Designing a minibinder against a DUF4065 domain-containing protein from unclassified Synechococcus

Target sequence: MTIDVLQAAKCLGRMSSWRFSNLELQKIIYICHMLYLGQQGEPLVKGHFQAWDYGPVHPRLYHRLKHFGSSSIDQSSLRNVKDLKIDLHRNMINILKEAFEHFPPGSGPKLVAITHWKKGAWAKNYIYGMKDLVISNDDVLQEYKERQREKLQKQLRKED

Starting minibinder sequence: MKKLTKEHAQEVYADMAEVGYTENPLPEDEYREEFRMLLLENGMPELFSEENFQAFLAYKDSL

Structure prediction before any mutation:
């Protein structure tokens, strides 16, 4: 099951008491999308991310939130969006909650660094000066797999 | 200029219903922006036009 990207953003907005910026939401939802693809075999959100200068961006979410600039967003742009429901969306809410716990408001620079990973899907698709460069879900899944491979290798070296 | 089919309108309407817009309507200018973005998400960005948006609103209002 996939959800609407605006529902994911509203869920994170409520968790953070509306302290996230547009940039932070874009990167957190991208990371959740990557994790959900790898763990559940399905996209978290509909549509595709694009490779922009500051990392992956979901165009529809960006359009909805762009008037906040770099400031924290508020509920007004998402007032018409249905909340996620725990009975229907347990796995999606859990992955968003886990991401919130790792990337609280103010995590922007860390999120940009993570999503700019040279082996990641953003880096594969980004071309300076070009717009609307699609990041396929296959490339996002491949980033998940490469990150899991490196995590396992690092853990094995540590245990030795 | 490509025309919006009933099947296209049904697909976009289903997306709008899922996100909550059928229960919590948007002002028309925000509907137009969301119509454009949802066409893009569904791989049909070339279908965005004012004529097709008005056809979509007529479809929505007929339900």
């Amino acid at each position: 099951m996939t959800i609407d990207v605006l529902q994911a953003a509203k869920c994170l907005g409520r968790m953070s008491s509306w302290r996230f910026s547009n940039l932070e939401l874009q990167k957190i939802i991208y990371i959740c999308h990557m994790l959900y693809l790898g763990q559940q075999g399905e996209p978290l959100v509909k549509g595709h991310f694009q490779a922009w200068d500051y990392g992956p961006v979901h165009p529809r979410l960006y359009h909805r939130l762009k008037h906040f600039g770099s400031s924290s967003i508020d509920q007004s742009s998402l007032r018409n969006v249905k909340d996620l429901k725990i009975d229907l969306h347990r796995n999606m809410i859990n992955i968003l909650k886990e991401a919130f716990e790792h990337f609280p408001p103010g995590s922007g620079p860390k999120l940009v660094a993570i999503t700019h990973w040279k082996k990641g899907a953003w880096a594969k698709n980004y071309i300076y000066g070009m717009k609307d460069l699609v990041i396929s879900n296959d490339d996002v899944l491949q980033e998940y797999k490469e990150r899991q491979r490196e995590k396992l290798q690092k853990q094995l070296r540590k245990e030795d | 200029m490509k025309k919006l089919t009933k099947e296209h309108a049904q697909e976009v309407y289903a997306d709008m219903a899922e996100v909550g817009y059928t229960e919590n309507p948007l002002p028309e200018d925000e509907y137009r922006e969301e119509f454009r973005m949802l066409l893009l998400e569904n791989g049909m960005p070339e279908l965005f036009s004012e004529e097709n948006f008005q056809a979509f609103l007529a479809y929505k209002d007929s339900l």

All structures and binding outcomes described here come from computation rather than measurement.

1. With the starting design as the baseline, what does Y21->K do in the binder's loop? It is predicted to impair binding severely. Y21 rests against target N80, whereas the lysine variant cannot be placed reliably on the target. A flexible, charged chain probably makes a poor substitute for the broad aromatic ring.

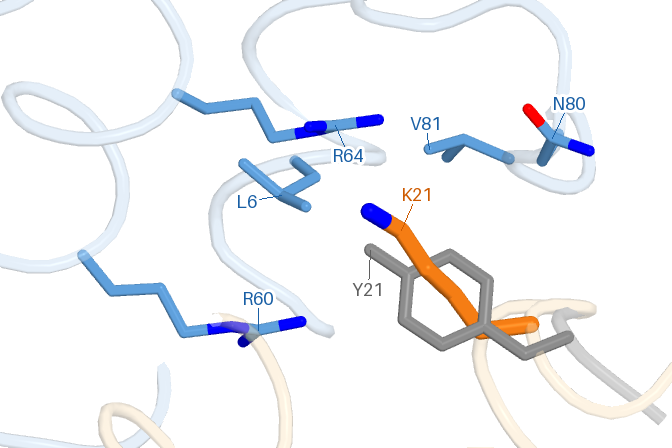
Y21->K laid onto the baseline pose, with the old side chain in gray, the new one in orange, and target L6, R60, R64, N80 and V81 in blue. Throughout, dashed lines are the polar contacts of just the one model drawn; the discussion ignores those that don't recur across predictions.

2. How does the design respond to D15->E in the binder's first helix? This change is predicted to impair binding. D15 forms a salt bridge with target K46, but glutamate only grazes that lysine. Since the charge is unchanged, the extra methylene group seems to put the carboxylate in a less useful place.

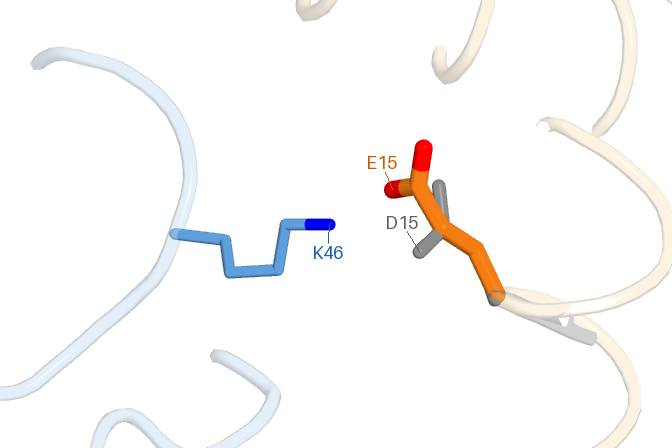
D15->E beside target K46.

3. What follows from E41->L in the binder's second helix? The model predicts a large loss of binding. E41 lies against target G47, H58 and R60 and forms a salt bridge with R60. With leucine, no dependable bound arrangement emerges. Its hydrocarbon side chain cannot accept hydrogen bonds from arginine, which may be what this site requires.

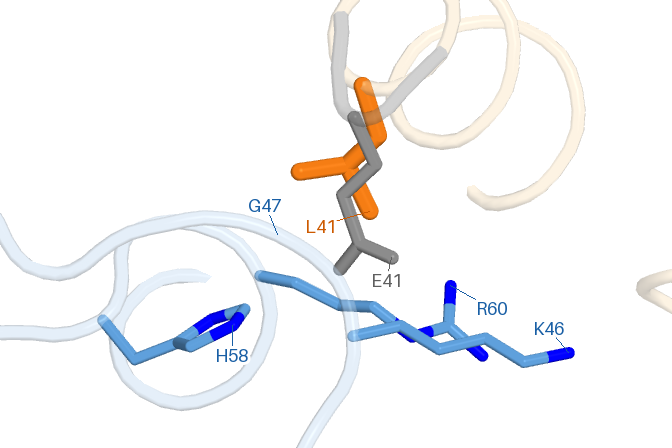
E41->L with target K46, G47, H58 and R60.

4. What is the effect of L38->Y, about a turn earlier on that helix? Predicted binding is badly impaired. L38 leans on target R60, and the tyrosine variant's position on the target is uncertain. Aromatic rings can stack on arginine, but this one may be too bulky or rigid for the space leucine fills.

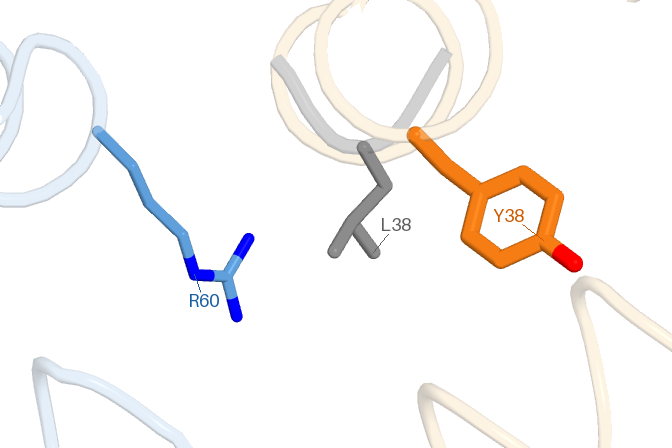
L38->Y next to target R60.

5. How does E41->R fare? It is predicted to impair binding sharply. The glutamate that pairs with target R60 is gone, and the model finds no convincing complex. Reversing the charge brings a positive group close to target R60 and K46, so repulsion is a plausible cause.

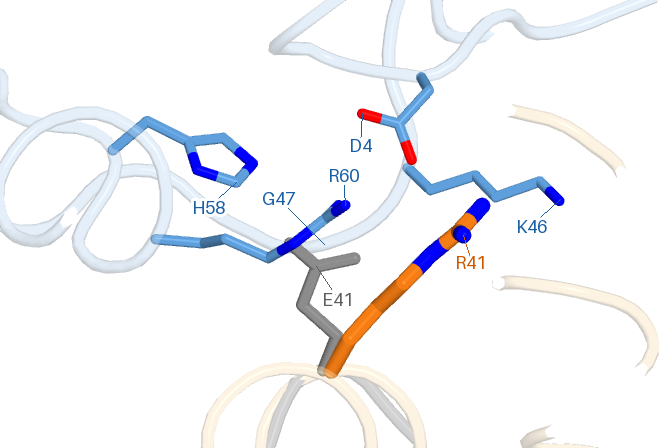
E41->R laid onto the baseline pose, with target D4, K46, G47, H58 and R60.

6. What happens with E18->N in the binder's first helix? This change is predicted to improve binding, and it becomes part of the baseline. E18 has a salt bridge with target K46, while N18 only brushes target Q7 and K82. Those faint contacts do not explain the gain. The trial does show that a modelled salt bridge can be dispensable, perhaps here because binder D15 already offers K46 a partner.

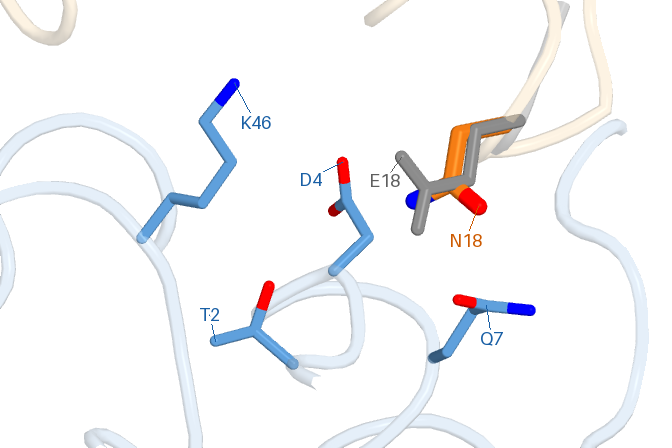
E18->N among target T2, D4, Q7 and K46.

7. What does E41->R do now that the baseline carries N18? Once more, it is predicted to impair binding heavily. Arginine replaces the acidic partner of target R60, and the binder has no reliable placement. Getting the same result with either residue at position 18 suggests that the difficulty is local to position 41.

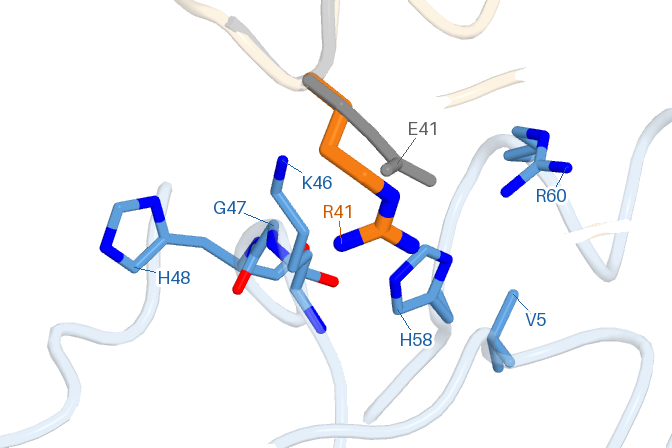
E41->R laid onto the N18 baseline's pose, with target V5, K46, G47, H48, H58 and R60.

8. Where does L26->Y, in the binder's loop, take the design? Predicted binding falls steeply. L26 is one of several loop residues gathered around target N80, and with tyrosine the complex is too uncertain to read contacts from. The larger ring might crowd N80 or disturb the shape of the loop.

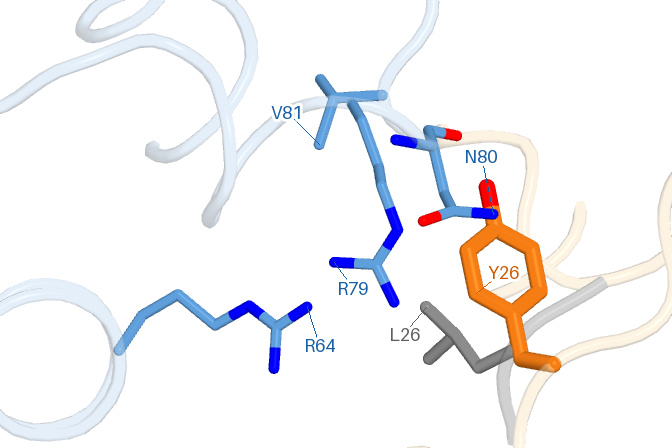
L26->Y laid onto the baseline pose, with target R64, R79, N80 and V81.

9. How does N24->G in the same loop turn out? It is predicted to impair binding greatly. N24 nestles against target N80 and makes a backbone hydrogen bond to it, while the glycine variant yields no trustworthy complex. Glycine could in principle keep a backbone bond, but it removes the side chain and adds flexibility, which may leave the loop less ready to meet N80.

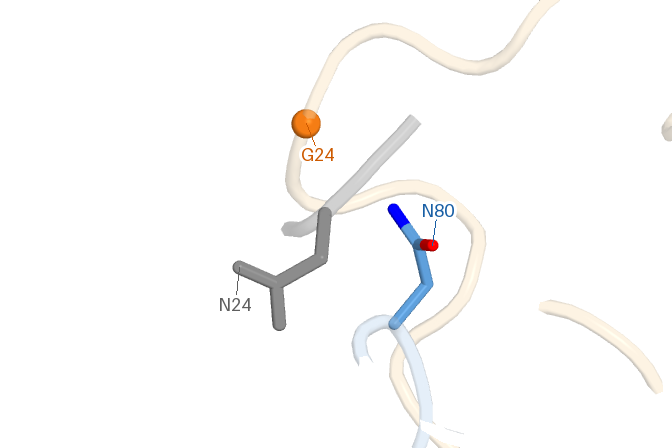
N24->G beside target N80.

10. What comes of Y21->R? A major loss of binding is predicted. As with lysine, replacing the tyrosine that touches target N80 leaves the binder without a well-defined position. Arginine has a flat end group, but that does not appear to stand in for the ring, and its charge may be unwelcome near target R60 and R64.

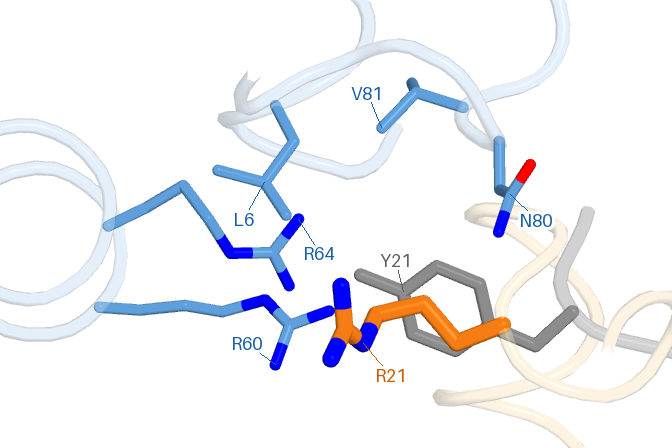
Y21->R with target L6, R60, R64, N80 and V81.

11. What is the result of E23->Y in the binder's loop? This change is predicted to impair binding strongly. E23 forms a salt bridge with target K82 in the starting design but only skims it in the current baseline. The tyrosine variant cannot be positioned with confidence. So light a contact does not account for so large an effect, though the acid may contribute through longer-range attraction or loop shape.

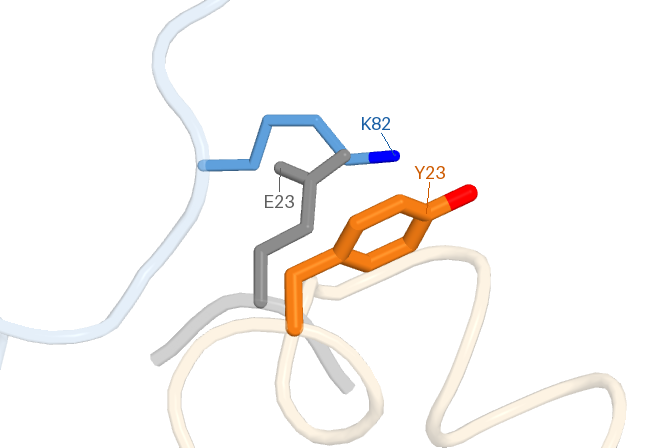
E23->Y near target K82.

12. How does Y21->S compare with the baseline? It is predicted to impair binding by a wide margin. In place of tyrosine's contact with target N80, serine hydrogen-bonds to target R64, and the interface rearranges. Binder N18 gains hydrogen bonds to target K82, and binder V19 trades its backbone bond with K82 for one to R64. Binder N24 loses both its packing and its hydrogen bond with N80.

   The new bonds apparently cannot make up for the lost ones. Because neutral serine does poorly along with lysine and arginine, the common problem is probably the loss of tyrosine, whose ring may help seat the whole loop.

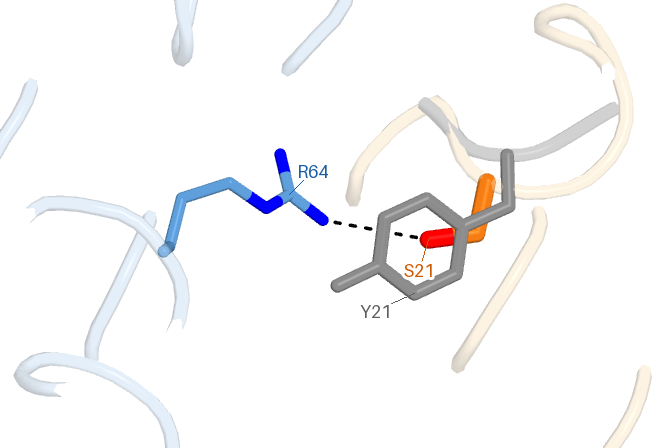
Y21->S with target R64, showing the old binder laid onto the new pose.

13. What does E30->K do in the binder's second helix? Binding is predicted to be much weaker. E30 forms a salt bridge with target R64, whereas K30 makes no lasting contact with the target. R64 instead takes a hydrogen bond with binder Y21 and a salt bridge with binder E34, and binder L40 loses its contact with target P59. These substitute pairings seem insufficient to offset putting a positive charge near R64.

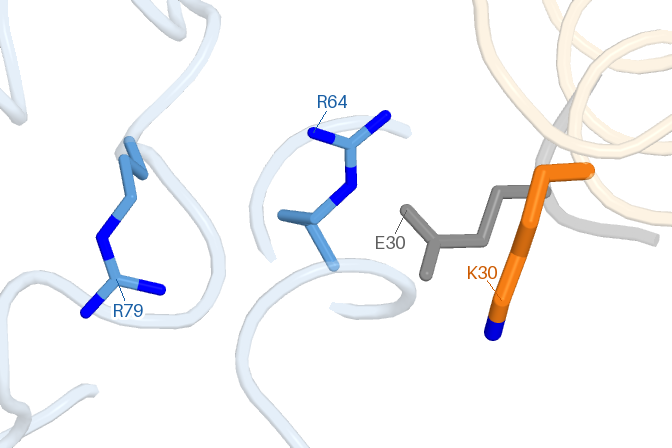
E30->K with target R64 and R79.

14. How does the design fare with E41->Q? The change is predicted to improve binding, and it joins N18 in the baseline. Glutamate's salt bridge with target R60 becomes a hydrogen bond, and the side chain now rests on target K46 instead of G47 and H58. Binder D15 also gains packing against K46. Glutamine keeps glutamate's length and an oxygen that can accept a hydrogen bond, which leucine and arginine lack. This suggests that a well-placed acceptor matters more here than negative charge.

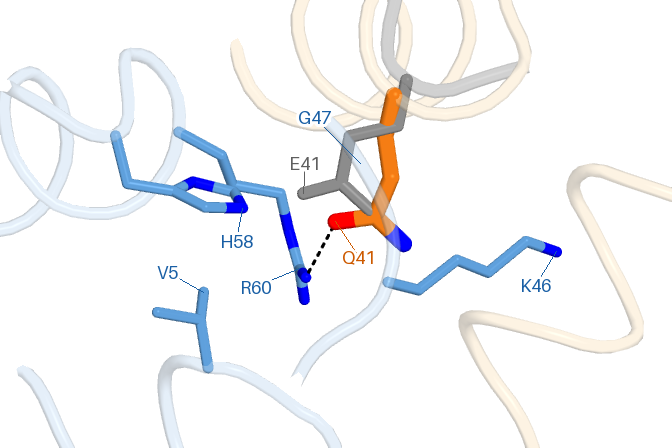
E41->Q among target V5, K46, G47, H58 and R60.

15. What effect does L38->D have on this baseline? It is predicted to impair binding. Leucine packs against target R60, but aspartate hardly reaches it and forms no salt bridge. Binder Q41 loses its hydrogen bond to R60 and binder D15 its packing on K46, although binder Y21 gains contact with target V81. Together with the tyrosine trial, this points to a preference for a medium-sized nonpolar side chain, even beside an arginine.

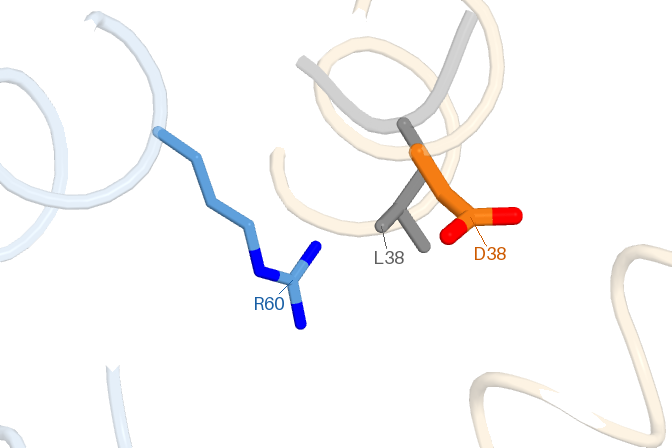
L38->D next to target R60.

16. What happens with N42->Q in the binder's second helix? Predicted binding is impaired. N42 hydrogen-bonds to target K46, while Q42 holds no persistent target contact. Binder Q41 picks up contact with target G47, but binder D15 loses its packing on K46. As at position 15, lengthening the side chain by one carbon seems to carry the same chemical group away from K46.

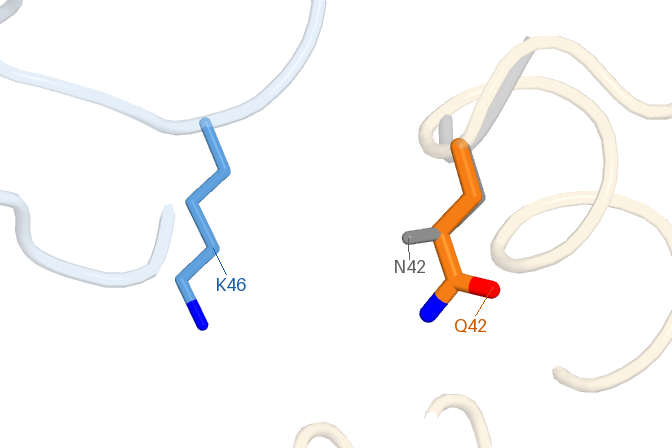
N42->Q beside target K46.

17. How does Q41->K play out? It is predicted to impair binding drastically. Q41 touches target K46 and hydrogen-bonds to target R60, and the lysine variant has no credible placement. Like arginine, lysine is positively charged and cannot accept that bond, so it probably suits neither neighbor.

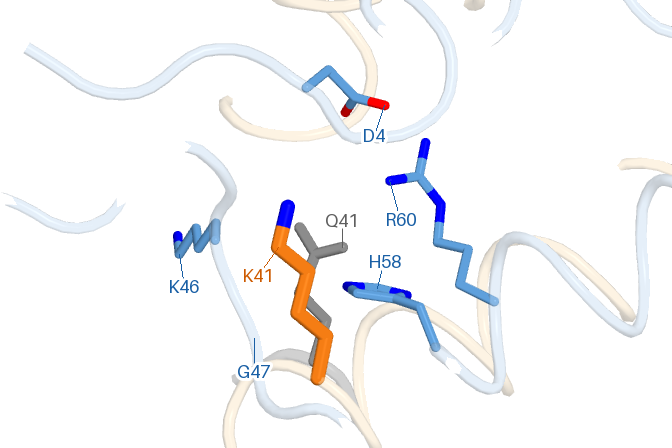
Q41->K laid onto the baseline pose, with target D4, K46, G47, H58 and R60.

The best design overall carries E18->N + E41->Q. It is predicted to bind better than the starting design, and its interface is modelled with confidence.

Final minibinder sequence: MKKLTKEHAQEVYADMANVGYTENPLPEDEYREEFRMLLLQNGMPELFSEENFQAFLAYKDSL

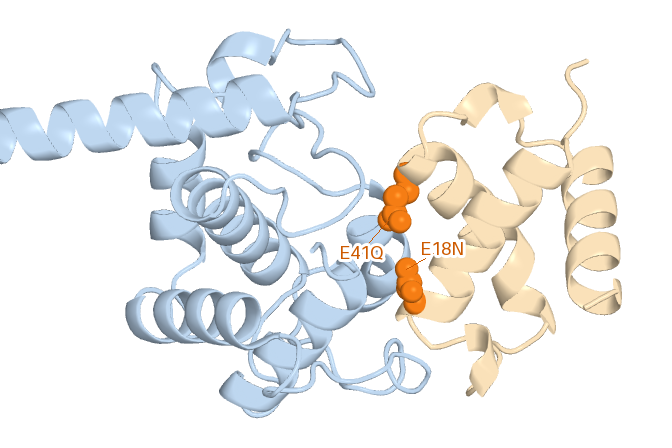
The whole final complex, with the target in pale blue, the binder in pale orange, and the side chains that differ from the start as orange spheres.

What does this target want from a binder? Around target K46, the predictions favor short polar side chains: binder D15 for a salt bridge and N42 for a hydrogen bond, each preferred to its longer relative. Nearby, they favor asparagine over glutamate at position 18, for reasons the contacts leave unclear.

Around target R60 and R64, they favor a mix of polar partners and nonpolar packing. Binder Q41 hydrogen-bonds to R60, L38 lies against it, and E30 pairs with R64. Binder E34 also forms a salt bridge with R60, M37 covers target P59, R60 and H63, and L40 touches P59, though no trial changes these three.

Around target N80, they favor keeping the binder's loop as it is, with aromatic Y21, N24 and aliphatic L26 against N80, and E23 retained. Backbone hydrogen bonds link binder N24 and P25 to N80, and binder A17 and V19 to target K82. V19 also sits against target D4, L6 and V81, although A17, V19 and P25 are untested.

On this lysine- and arginine-rich surface, the predictions weigh against positive side chains at binder positions 21, 30 and 41. They also disfavor tyrosine at 23, 26 or 38, serine at 21, glycine at 24 and leucine at 41. An acid is not automatically the best partner for a basic residue: the predictions favor leucine over aspartate at 38, and glutamine over glutamate at 41.